The starting design was a 67-residue minibinder against a Mur ligase family protein from Porphyromonas sp., possibly just one domain of it. The structures and the changes in binding described here were all computed from modelled interfaces, and none was measured.

Target sequence: MTLSTLLQGIAYTSPSDPALIAGCEITHITEDSRAVKPGTLFVALRGVHADGHRFVPAAIEAGARAVLVETLPEEQRADVAYIVVSSTAEVLGLTSSALHGHPSQAMQVVGVTGTNGKTTIATLLFRLFRAAGYRCGLLSTVCNYIEDEAVPATHTTPSAPELQALLARMQAAGCTHVFMEVSSHAMAQHRAAGVHFRGGIFTNLTR

Starting binder: QKPKSFKEYEKRVKELYEKAGSKDLTVEIDEENKQVFLRLSIDPKEMSPEQLKRFAKLFKNIFELAQ

The predicted pose of the binder on its target:
Amino acid sequence: MTLSTLLQGIAYTSPSDPALIAGCEITHITEDSRAVKPGTLFVALRGVHADGHRFVPAAIEAGARAVLVETLPEEQRADVAYIVVSSTAEVLGLTSSALHGHPSQAMQVVGVTGTNGKTTIATLLFRLFRAAGYRCGLLSTVCNYIEDEAVPATHTTPSAPELQALLARMQAAGCTHVFMEVSSHAMAQHRAAGVHFRGGIFTNLTR
Amino acid sequence: QKPKSFKEYEKRVKELYEKAGSKDLTVEIDEENKQVFLRLSIDPKEMSPEQLKRFAKLFKNIFELAQ
Repeated sequence: MTLSTLLQGIAYTSPSDPALIAGCEITHITEDSRAVKPGTLFVALRGVHADGHRFVPAAIEAGARAVLVETLPEEQRADVAYIVVSSTAEVLGLTSSALHGHPSQAMQVVGVTGTNGKTTIATLLFRLFRAAGYRCGLLSTVCNYIEDEAVPATHTTPSAPELQALLARMQAAGCTHVFMEVSSHAMAQHRAAGVHFRGGIFTNLTR
Repeated sequence: QKPKSFKEYEKRVKELYEKAGSKDLTVEIDEENKQVFLRLSIDPKEMSPEQLKRFAKLFKNIFELAQ
């Protein structure tokens, strides 16, 4: 997919040649400079203890020819597309979704949040809908499922590229529904890794 | 048959909720984001088979309107 296609509908600025943006092929998106390879869009996130902008030179050295940043580096290469946005965290989710053809828009994705019982409710609905004949995915802190295929959780919270790739696998498997644990912290981030939610379930016992 | 606007969808969701008569669940509409939220008032581990059936039926009917 071209970089210009990934950026459709996204507000950005760039000092780079528009022809470079239109012609740059992207096959992979990551915020981890150590995962960069040719065809990668590197996304510089600002973390609590580390600023991903510091790794832009390393990402380019590793083969990135497109970078998504909040501030431009002082030194720029003519053969690298520099995309400037107000929030790289937000656009990481949006571009990850776009790379996979927006899989959450093709399924009924339901977020389960609250003080407790998130795993219980998400798993319950997953099993009930499968028993009713729907093909379903489950995104849980315990284990992910695509129908009856167990996909081990590698993190308590997957990155936006990882999450979108898993949603794309669920879509490809014919899933129509996905039940997904969402922390209240992730919901406060608004984007929830570029996921389009149909709605949410609150598991608060008293309210 | 499918709602053609969020206001029509919202109306039909409320009708389904009222018809279900459930005390274990409230339906909240976020008009700004065009989302439906369901708040569970009972511990999922303590739901009877009948409460589970009503919850599942209501939930399924609400989300089938979106298809």

The binder lay with its second strand along a strand of the target, V36, L38 and L40 making backbone hydrogen bonds to target G200 and F202. Beside this pairing, its second helix set F55, F59 and F63 against a largely hydrophobic surface that included target V110, I121, L125, F129 and I201. Binder E64 hydrogen-bonded to target Y134. Throughout, residues numbered above 100 are the target's and the rest are the binder's.

## Round 1: Y9L and F37I

Together, Y9L and F37I were predicted to be severely damaging. Y9, in the binder's first helix, had rested against target R198, and F37, on the pairing strand, had covered G200 and F202. With both rings replaced by smaller aliphatic groups, the binder could not be placed reliably, and this round could not apportion the blame.

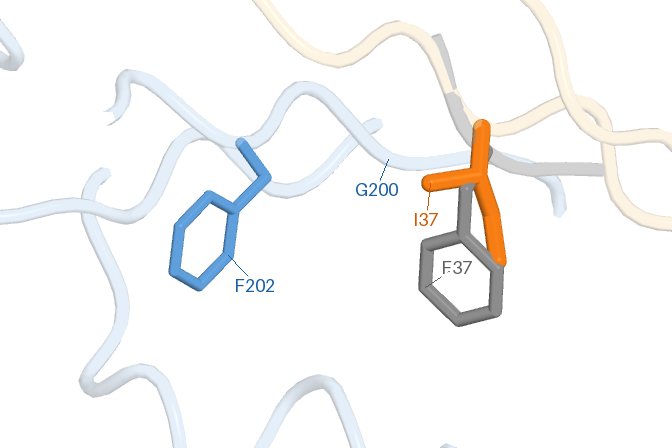
F37I near target G200 and F202, with the old side chain gray, the new one orange and the target's residues blue. Dashes in these pictures mark polar contacts in a single prediction; only those that persist from model to model count as bonds in the text.

## Round 2: R39Y and F63L

The pair R39Y and F63L was predicted to be tolerated, with no real gain, so the start remained the working design. On the strand, tyrosine removed a positive charge near target R207, kept the packing on F202 and R207, and added L205. On the helix, leucine touched target F129, whereas F63 had lain on V110 and R198. The two mutations may have offset each other, or neither may have mattered much.

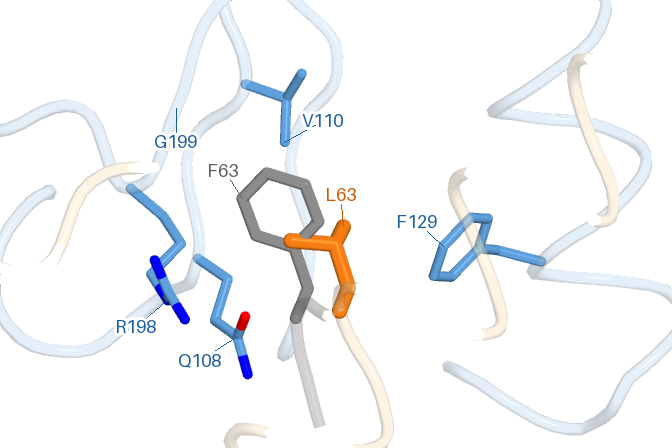
F63L among target Q108, V110, F129, R198 and G199.

## Round 3: F37D

F37D on its own was predicted to be badly damaging. The ring's contacts with target G200 and F202 gave way to a model with no dependable binding position. Glycine leaves its backbone exposed for a flat ring to cover, and a short, charged aspartate probably could neither do that nor sit comfortably beside F202.

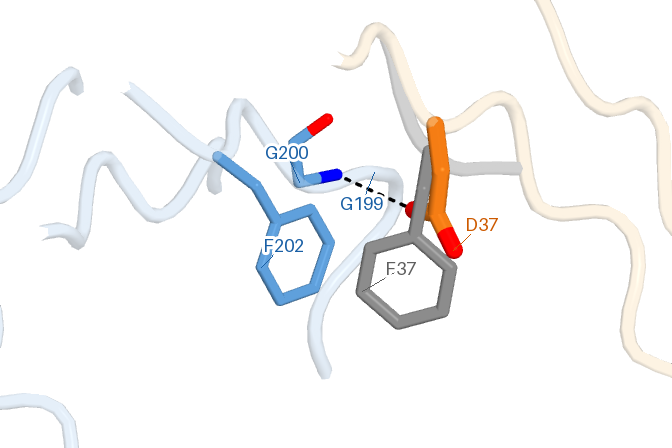
F37D beside target G199, G200 and F202.

## Round 4: F37V

The prediction for F37V was damaging. Valine only grazed target G200 and no longer reached F202. New contacts elsewhere, including binder F63 with target Q108 and F129, did not compensate. Hydrophobicity alone seemed insufficient at position 37, which apparently needed the ring's reach too.

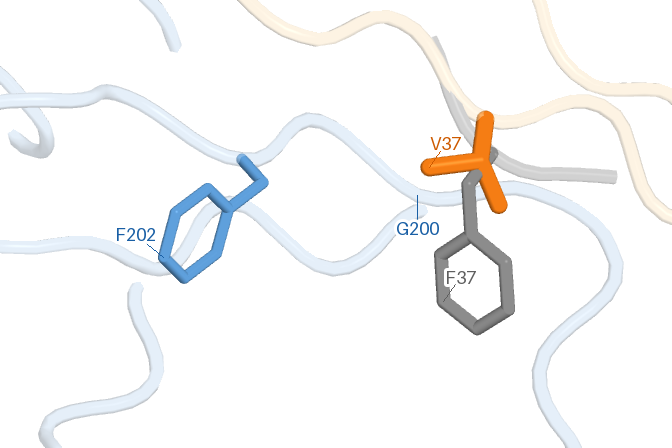
F37V with target G200 and F202.

## Round 5: K45H and F59H

Combining K45H with F59H was predicted to be damaging. In the binder's loop, H45 made a hydrogen bond to target T120, which lysine had only brushed. In the helix, H59 kept target L125 and I201 but lost V110, F129 and F179. A polar ring in such greasy surroundings is a plausible cause, although the mutations were not separated.

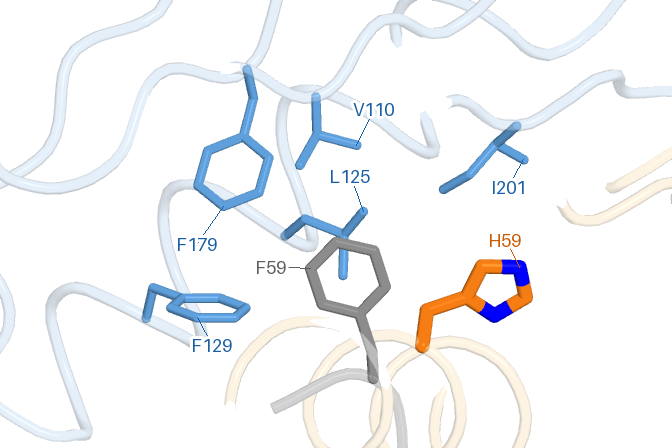
F59H among target V110, L125, F129, F179 and I201.

## Round 6: K57R

K57R was predicted to be tolerated, leaving things about level, and was not kept. Neither side chain at this position on the second helix held a lasting contact with the target, and the positive charge was unchanged.

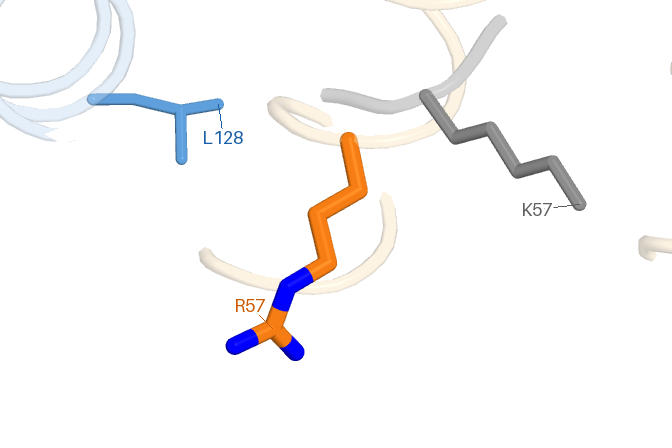
K57R, with target L128 drawn nearby.

## Round 7: F37I

Made alone, F37I was predicted to be damaging. Where phenylalanine had covered target G200 and F202, isoleucine again left the binder's placement uncertain, consistent with a need for a broad, flat side chain. The setback was smaller than in round 1, suggesting that Y9L had carried a cost of its own.

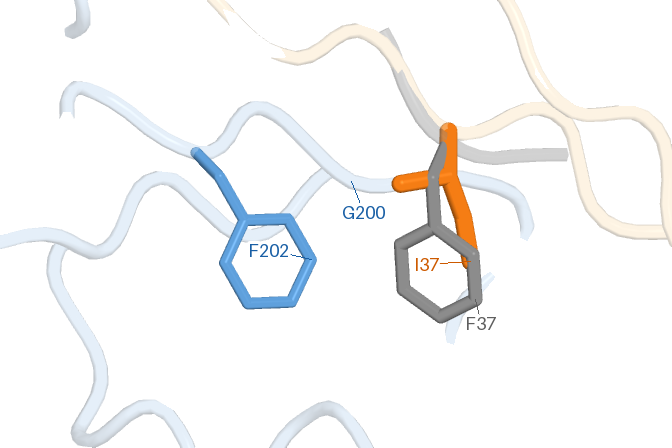
F37I next to target G200 and F202.

## Round 8: F63N and Q67V

F63N with Q67V came out as damaging in the prediction. Asparagine hydrogen-bonded to target Q108 and H177 and touched F129, but gave up the ring's packing on V110 and R198. At the binder's C-terminus, valine lost glutamine's faint contacts with target Q108, Y134 and H177. The new hydrogen bonds may not have repaid the lost nonpolar surface, but either mutation could have been responsible.

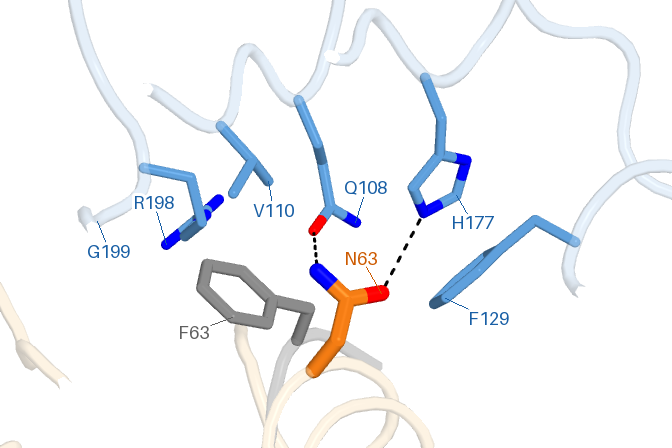
F63N among target Q108, V110, F129, H177, R198 and G199.

## Round 9: F6L and A66M

Making F6L and A66M together was predicted to be damaging. Position 6, in the first helix, stayed clear of the target, so any effect there probably ran through the binder's own fold. Near the C-terminus, alanine's packing on target R198 became a backbone hydrogen bond from M66. Other contacts shifted, with binder L40 moving from I121 to I201 and E64 losing its packing on Y134, but no single cause stood out.

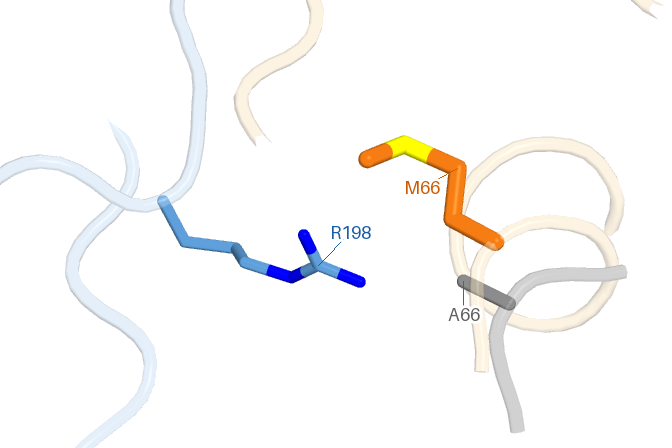
A66M beside target R198, with the old binder superposed on the new pose.

## Round 10: I42K

I42K was predicted to be advantageous and entered the working design. Isoleucine, in the loop after the pairing strand, had made no lasting target contact, and lysine merely skimmed L205. Elsewhere, binder V36 gained a backbone hydrogen bond to R198, K45 met N116 and F63 met Q108, while L40 lost I121 and F59 lost F129 and F179. Lysine may suit an exposed loop better and let the binder settle differently, but its own contact hardly explains the gain.

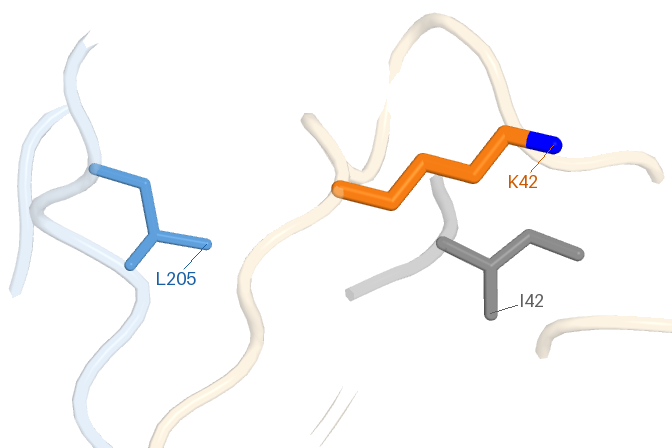
I42K near target L205.

## Round 11: P3A

Against the new working design, P3A was predicted to be damaging. Neither residue at this N-terminal position engaged the target, so the contacts offer no explanation. Proline's stiffness may have helped order the binder ahead of its first helix.

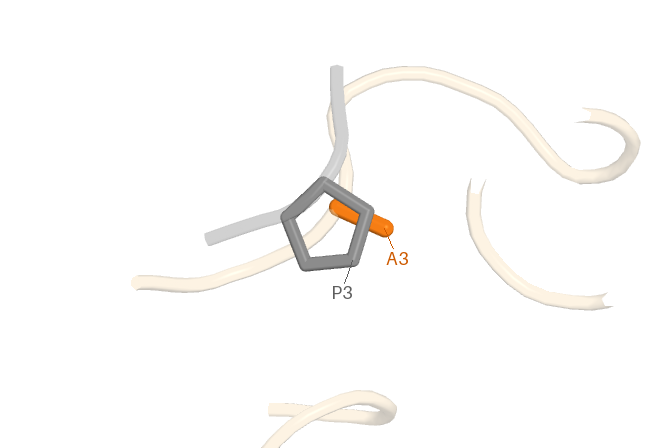
P3A, with no target residue close enough to draw.

## Round 12: K60L

The model predicted K60L to be damaging here. Lysine, on the second helix, had lain across target L128 and F129, whereas leucine held only F129. Neighbouring F59 regained target F129 and F179, but binder K45 lost N116 and F63 lost Q108. In this setting, leucine seemed to rearrange the interface without covering more of the target itself.

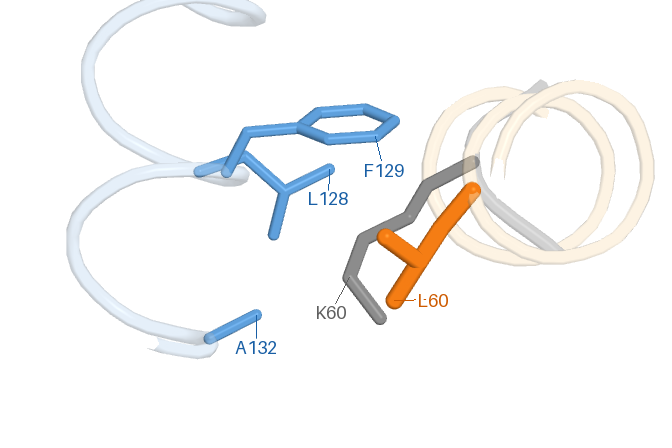
K60L facing target L128, F129 and A132.

## Round 13: P44A

Replacing the loop proline, P44A, was predicted to be damaging. P44 had nestled against target N116, G117, I121 and T203, and alanine retained only G117 and I121. The proline ring probably both filled this corner and held the loop in shape.

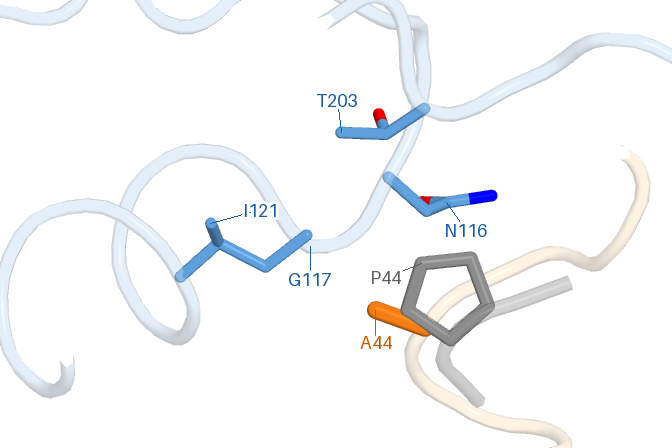
P44A against target N116, G117, I121 and T203.

## Round 14: F55V and F59V

The double mutation F55V and F59V was predicted to be advantageous, and both joined I42K in the working design. On the second helix, V55 gave up the ring's contacts with target I121 and I201, while V59 kept L125 and I201 but lost V110. Meanwhile the binder's strand gained packing, L38 on I201 and L40 on I121 and I201. Removing bulk may have let those leucines settle in, and valine, unlike the earlier histidine, kept position 59 nonpolar. Neither mutation can be credited alone.

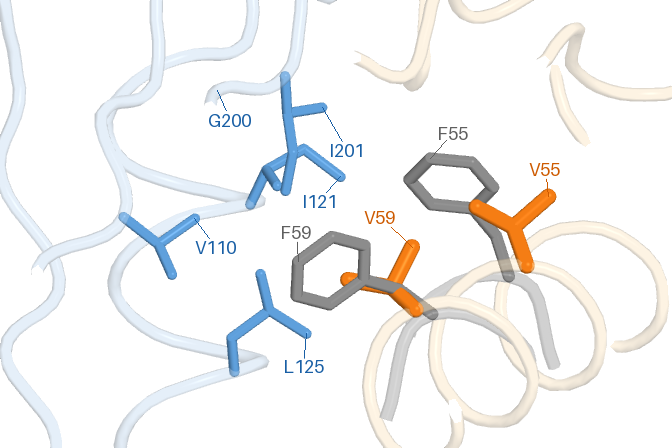
F59V and F55V among target V110, I121, L125, G200 and I201.

## Round 15: V36P

For V36P, the predicted effect was severely damaging. V36 had been making backbone hydrogen bonds to target R198 and G200, and with proline no credible bound position emerged. Proline has no amide hydrogen to donate and fits poorly in a paired strand, so it very likely broke the pairing.

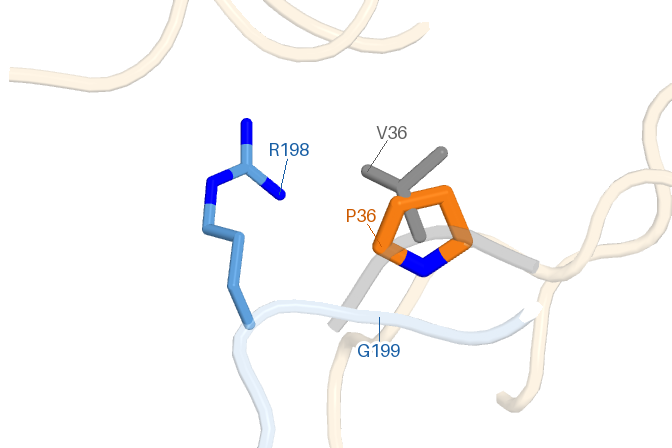
V36P beside target R198 and G199.

## Round 16: K60L

Tried again, now alongside V55 and V59, K60L was predicted to be advantageous and was kept. This time leucine retained lysine's contacts with target L128 and F129 and added A132. Binder F63 also regained F129, although L52 lost L124. Since only positions 55 and 59 differed from round 12, the smaller residues there presumably let the helix present leucine properly to this hydrophobic patch.

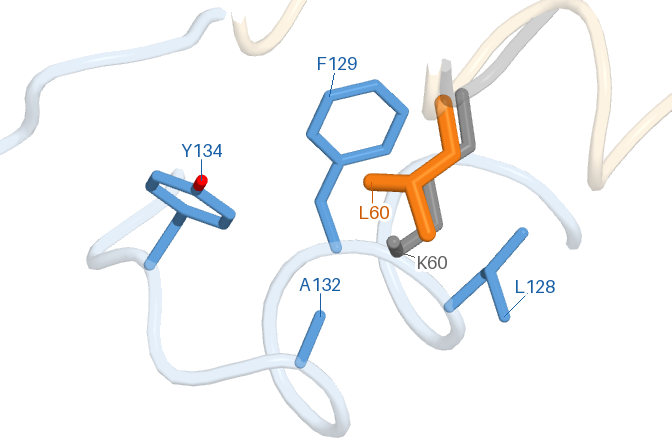
K60L with target L128, F129, A132 and Y134.

## What the target wants

The best design overall carried I42K, F55V, F59V and K60L. It was predicted to be far better than the start, with a confidently modelled interface.

Final binder: QKPKSFKEYEKRVKELYEKAGSKDLTVEIDEENKQVFLRLSKDPKEMSPEQLKRVAKLVLNIFELAQ

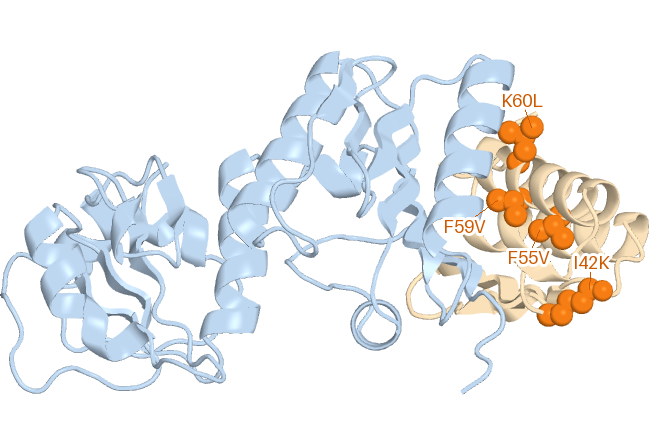
The final complex, with the target pale blue, the binder pale orange and the side chains that differ from the start shown as orange spheres.

The predictions favor, first, an unbroken binder strand, with V36, L38 and L40 pairing through their backbones with target R198, G200 and F202, so proline is to be avoided at 36. Position 37 appears to need a large aromatic ring, which in the final model covered target M187, G199, G200 and F202; isoleucine, valine and aspartate all fared worse. In the following loop, the predictions favor lysine at 42 and proline at 44, the latter packed on target I121 and T203.

On the helix, the predictions favor fit over bulk: valines at 55 and 59 as a pair, leaving L38 and L40 in contact with target I201, and leucine at 60 against L128, F129 and A132, which helped only once those valines were present. Position 63 is probably best kept hydrophobic, with E64 hydrogen-bonding to target Y134 at the rim. Polar replacements at 59 and 63 appeared only in losing pairs and warrant caution, as does changing P3, which mattered despite lying away from the target.